# Designing a minibinder against a MarR family regulator

The target is a MarR family transcriptional regulator from Actinomycetes.

Target sequence: MTPPMQNGHSSQDPKSARPPQIDDAQFQEFTRAVQDLLTAVRRSRGRIAGQTRPTLSLSQVQLLESLADHDTLGVSEMAEHAGVTTPTATRMLKQLERDGIVTRTRKPGDERRVEIALTQSGATLLTDHRDRLRERQLRAFRELSPDQRAVVTELTRRLSDLVDEM

Starting binder: GDDDEEEEEERRRDILAAAAIAFAFNFGYIVLYYFDLIDMIEDDDDDDDEEGEEEEEEIEEEFERFLRRFILAFIRAVNEIIRERQ

Backbone model:
Amino acid sequence: MTPPMQNGHSSQDPKSARPPQIDDAQFQEFTRAVQDLLTAVRRSRGRIAGQTRPTLSLSQVQLLESLADHDTLGVSEMAEHAGVTTPTATRMLKQLERDGIVTRTRKPGDERRVEIALTQSGATLLTDHRDRLRERQLRAFRELSPDQRAVVTELTRRLSDLVDEM
Amino acid sequence: GDDDEEEEEERRRDILAAAAIAFAFNFGYIVLYYFDLIDMIEDDDDDDDEEGEEEEEEIEEEFERFLRRFILAFIRAVNEIIRERQ
Repeated sequence: MTPPMQNGHSSQDPKSARPPQIDDAQFQEFTRAVQDLLTAVRRSRGRIAGQTRPTLSLSQVQLLESLADHDTLGVSEMAEHAGVTTPTATRMLKQLERDGIVTRTRKPGDERRVEIALTQSGATLLTDHRDRLRERQLRAFRELSPDQRAVVTELTRRLSDLVDEM
Repeated sequence: GDDDEEEEEERRRDILAAAAIAFAFNFGYIVLYYFDLIDMIEDDDDDDDEEGEEEEEEIEEEFERFLRRFILAFIRAVNEIIRERQ
């Protein structure tokens, strides 16, 4: 008896190196849809100057959240809590100070350190943002069935864990 | 049987509908957050120098890395929930 010695089957490795075929028109249609979505997102952010009530942007809220639990913080501490670089935090805080949302004061005994605190106006805007976000989320959440509510909650928890592990 | 298969397909459709809503909440938040950061750097005329350009590139690279991780984690989490609820 002679064992089979053939290795020329269709499961060979040469095709694993080639990328899948992509229809150029299909890819360009996808790319256009992505661009349209990004444009719509920019328009919806309400960057129109002038007549709107003062509101905090999402990145500004993230930066200021650390001040909800602390009376004052330094710029580097706020940057670390928000996950941004110190230069980025400095730019954001200049704008927020100009708008009356935070104050910057020198730390007693250390003139090189600047402490940041929320103004009353800033604290009110941060609370107002949280209330509006909660209301928006509640409105969408109510439209789900009880089983769907459980899935959304569990999916969100797993997503956090999986992203942290990657 | 056929009743079990129909119930399983309906359950899968319900999970996928909930997943789409969860995606819209999380994805939209992430996109709006990074757009705020990029716009702030672009609007600062004092930072059109080399330092500002490096910071913008760093933020864009971080966004792309996080978005890739987010998409992979989302797909994995949805598949896990579907398997567990069958």

Every structure here, and every gain, loss or tie in binding, comes from computation rather than measurement.

## 1. D47T and R85L

Following D47T and R85L, predicted binding is essentially unaltered. The mutations remove charges from the binder's loop and second helix. Neither the starting design nor the mutant settles into a reliable position on the target, so there are no contacts to compare.

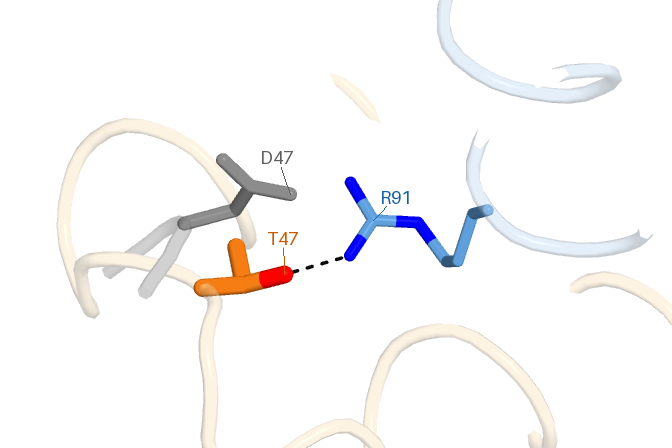
D47T with target R91; in the close-ups, old side chains are gray, new ones orange and target residues blue. Only one of the repeated predictions is pictured each time, with dashes for its possible hydrogen bonds; the discussion ignores those that don't recur across predictions.

## 2. A18S and E62K

A18S with E62K leaves the design, by prediction, about an equal binder. A hydroxyl added to the first helix and a charge reversed on the second still give no dependable placement, and the starting design remains the parent sequence.

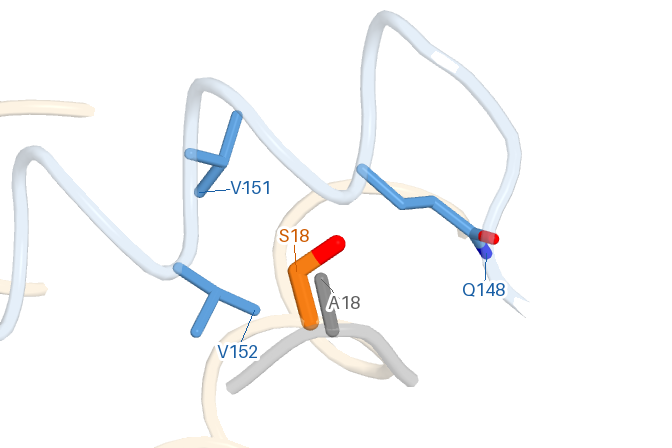
A18S with target Q148, V151 and V152.

## 3. Y33W and F35L

Carrying Y33W and F35L, the modelled complex appears about as stable as the parent's. One aromatic on the first helix grows and another becomes aliphatic, but the binding mode stays unresolved.

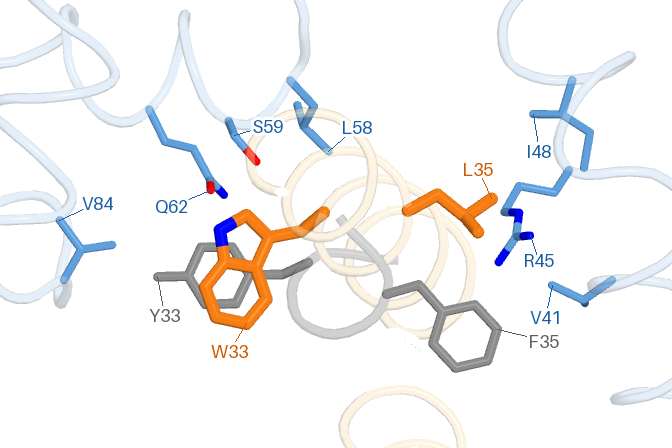
Y33W and F35L with target V41, R45, L58, S59, Q62 and V84.

## 4. D39W and D43Q

After D39W and D43Q, computed binding hardly moves. Replacing these acids late in the first helix with a large ring and a neutral amide yields no trustworthy docking either.

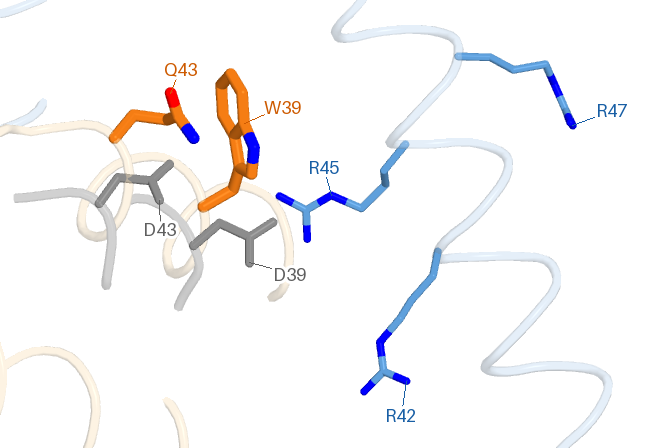
D39W and D43Q with target R42, R45 and R47.

## 5. D14Y and R69F

D14Y with R69F makes a binder expected to be no stronger or weaker. Each helix trades a charge for an aromatic, yet the position on the target stays uncertain. Without a defined interface, these ties say little about what each site prefers.

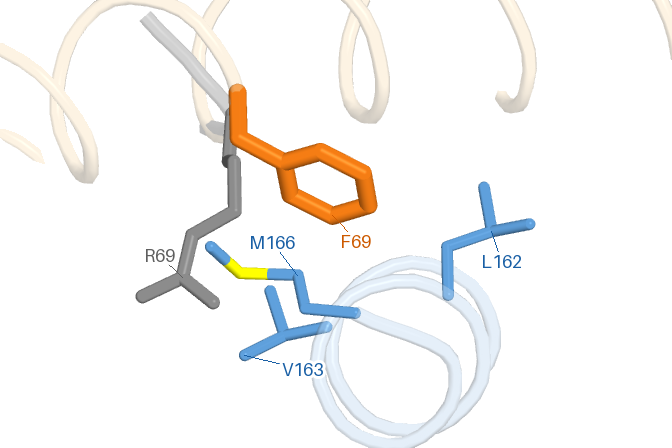
R69F with target L162, V163 and M166, the old binder superimposed on the new pose.

## 6. A22V and Y33F

Carrying A22V and Y33F, the modelled complex appears far more stable than the parent's, and the binder now has a well-defined position. Both mutations lie on the first helix. V22 packs against target V152 and L155, while F33 rests on target S59, Q62 and V84.

Valine offers more nonpolar surface than alanine to an aliphatic patch, and phenylalanine may fit where a tyrosine hydroxyl would be awkward to bury. Tryptophan at 33, tried alongside F35L, brought no such gain, but we cannot say which mutation matters more here. Both enter the parent sequence.

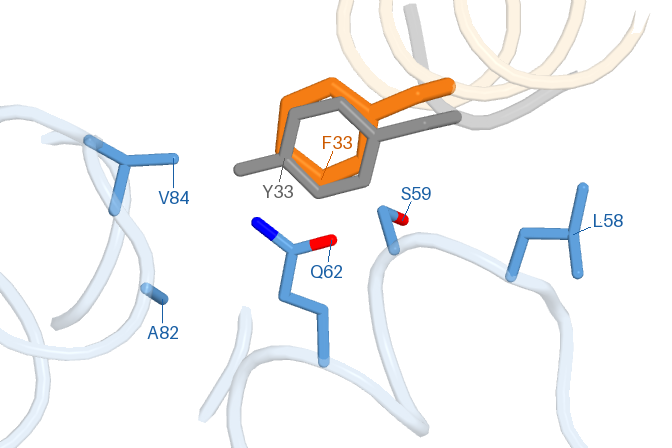
Y33F with target L58, S59, Q62, A82 and V84.

## 7. L32K and D36N

Following L32K and D36N, predicted binding is greatly reduced, and the defined placement disappears. In the parent, binder L32 lies against target V41 and L58. Binder D36, a helical turn away, hydrogen-bonds to target S57 and S59, including the backbone of S59.

Lysine would bring a charge onto a greasy patch, and asparagine is a weaker acceptor than a carboxylate for those hydroxyl and backbone donors. Either could account for the loss, and we keep neither.

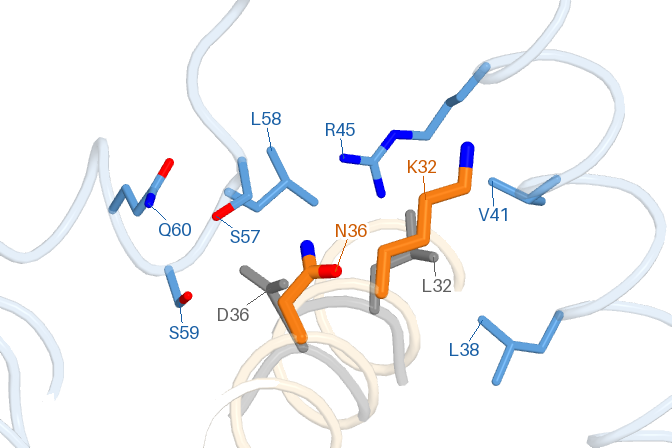
D36N and L32K with target V41, R45, S57, L58 and S59, the mutant superimposed on the earlier pose.

## 8. D14V and F25W

D14V with F25W leaves the design a stronger predicted binder. Early in the first helix, D14 packed against target Q148; V14 reaches D147 as well. F25 only grazed target A140, and W25 brushes V152 too. Elsewhere, binder A73 picks up target V163, while binder I15 loses V151.

Removing an acid beside target D147 plausibly relieves repulsion, and the larger ring may add a little burial, though their effects cannot be separated. Both join the parent sequence.

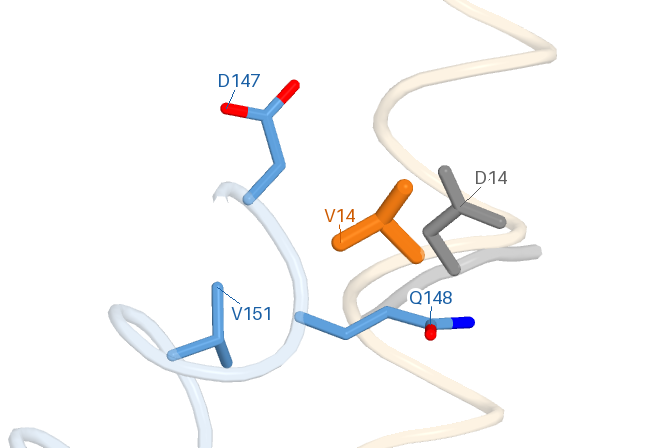
D14V with target D147, Q148 and V151.

## 9. L67W and I81K

Carrying L67W and I81K, the modelled complex appears less stable than the parent's. Both sit on the second helix, where position 67 makes no consistent target contact with either side chain. I81 packed against target E154, L155 and R158. K81 lies along V151 and L155 and forms a salt bridge with E154.

Binder A77 gains contact with target R158, but binder V22 and V78 lose L155, and binder E84 loses its salt bridge to R158. The new ion pair seems a poor trade for that packing, although W67 could also disturb the binder's fold. The parent stands.

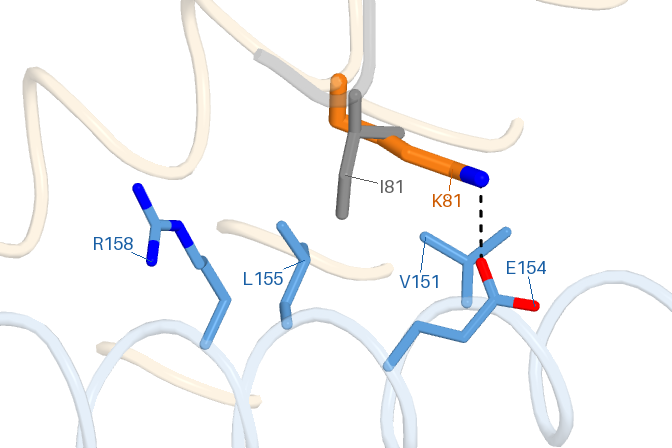
I81K with target V151, E154, L155 and R158.

## 10. I41Y and D47P

Following I41Y and D47P, predicted binding is enhanced. Near the end of the first helix, I41 packed against target R91. Y41 keeps that contact and both packs against and hydrogen-bonds to target T88, chemistry that suits a ring with a polar tip. In the loop, D47 only skimmed R91, and P47 has no persistent contact.

Binder D49 now forms a salt bridge with R91, while binder E55 leaves R91 to hydrogen-bond and pack with target T85. Proline may help by shaping the loop, so tyrosine cannot take sole credit. Both are carried into the parent sequence.

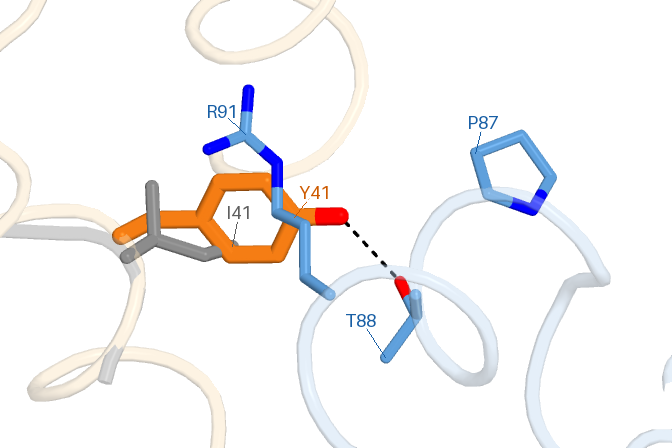
I41Y with target P87, T88 and R91.

## 11. L32A and L37A

L32A with L37A leaves a much weaker binder in the prediction. Binder L32 packed against target V41, R45 and L58, whereas alanine scarcely reaches L58. Binder L37 covered target S59 and M92, and its replacement holds no lasting contact.

Binder F33 gains target L58, but binder Y29 loses its hydrogen bond to Q62 and binder Y41 lets go of T88. The leucines probably supply bulk that seats this stretch of helix. Both mutants altering L32 fare very badly, though neither tests it alone. The leucines stay.

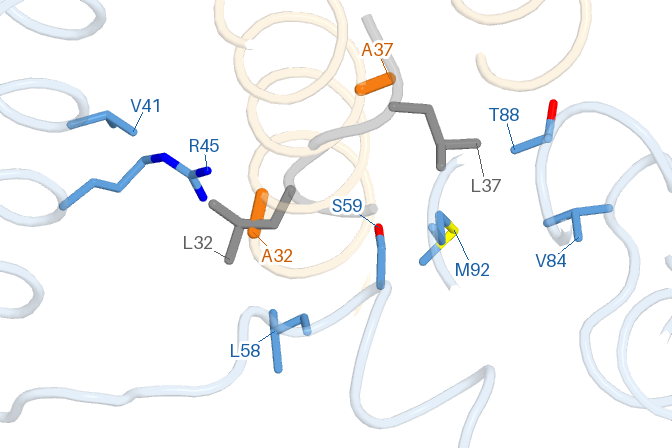
L32A and L37A with target V41, R45, L58, S59 and M92.

## 12. F35Q and L72A

Carrying F35Q and L72A, the modelled complex appears about as stable as the parent's. On the first helix, glutamine gives up the packing of F35 against target L38. On the second, alanine only brushes target M166, where L72 packed. These hydrophobic contacts look dispensable, but with nothing gained the parent is retained.

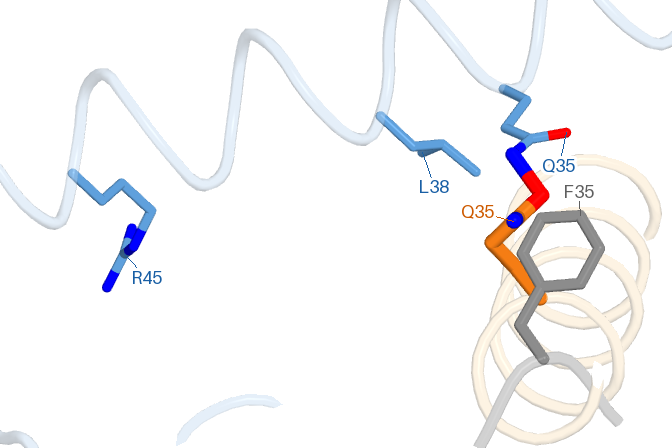
F35Q with the target's Q35, L38 and R45.

## 13. A73Y and A77V

With A73Y and A77V, predicted binding is reduced. On the second helix, A73 packed against target L162 and V163; tyrosine keeps only L162. A77 lightly touched target L155, R158, L159 and L162, while valine packs more firmly on L155 and R158 alone.

Binder F66, L72 and R76 lose target V163, M166 and L162, respectively. This suggests that the added bulk props the binder's helix away from the target's last helix, though either mutation could be responsible. We keep the alanines.

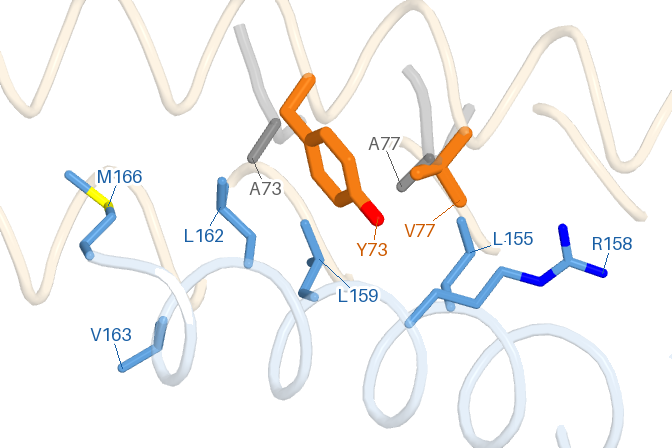
A73Y and A77V with target L155, R158, L159, L162, V163 and M166.

## 14. E10A and I21T

E10A with I21T leaves predicted affinity about level. Position 10, early in the first helix, has no regular target contact before or after. I21 grazed target L144, whereas T21 packs against V152, and binder I81 adds V151. These small shifts apparently bring no net benefit, and the parent is unchanged.

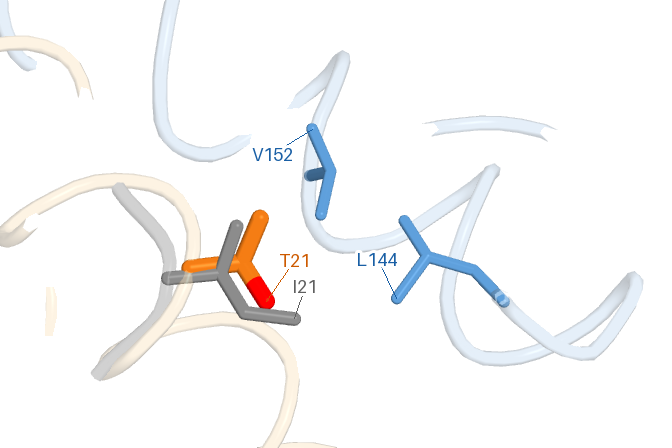
I21T with target L144 and V152.

## 15. Y29E and E80Q

Carrying Y29E and E80Q, the modelled complex appears roughly as stable as the parent's. On the first helix, E29 preserves the packing of Y29 against target L58 but not its hydrogen bond to Q62. On the second, Q80 replaces the salt bridge from E80 to target R158 with a hydrogen bond and packing.

Binder A77 gains contact with R158, while binder L32 and Y41 lose packing on L58 and T88. Gains and losses may simply offset one another, and neither mutation is adopted.

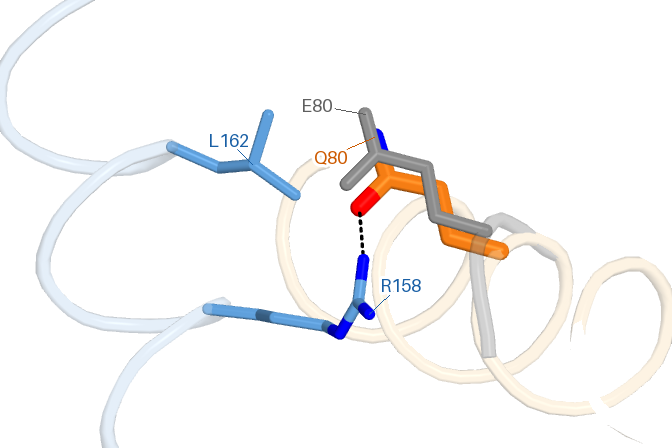
E80Q with target R158 and L162.

## The best design and what the target wants

The best design is mutant 10, which carries D14V, A22V, F25W, Y33F, I41Y and D47P. It has a confidently modelled interface and is predicted to bind far better than the start.

Final binder: GDDDEEEEEERRRVILAAAAIVFAWNFGYIVLFYFDLIDMYEDDDDPDDEEGEEEEEEIEEEFERFLRRFILAFIRAVNEIIRERQ

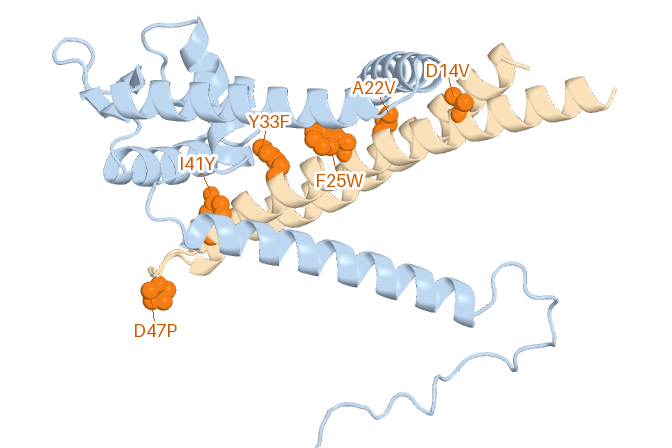
The whole final complex, with the target pale blue, the binder pale orange and side chains that differ from the start as orange spheres.

The predictions favor nonpolar side chains along the binder's first helix: valines at 14 and 22 against target D147, Q148, V152 and L155, leucine at 32 against V41 and L58, phenylalanine at 33 against S59 and Q62, and leucine at 37 against S59 and M92. Polar contacts accompany this packing. Binder D36 engages target R45, S57 and S59, binder Y41 hydrogen-bonds to T88, and the loop acids D44 and D49 pair with R91.

On the second helix, the models favor small residues at 73 and 77 and isoleucine at 81. Together with binder F70, F74 and V78, these follow the target's stripe of L155, L159, L162 and V163. Binder positions 10, 21, 29, 35, 72 and 80 look more tolerant.

The changes to avoid are shrinking the leucines at 32 and 37, putting a charge at 32 while neutralizing 36, crowding 73 and 77, and combining lysine at 81 with tryptophan at 67. Because every mutation came with a partner, these preferences are firmer for the pairs than for any single residue.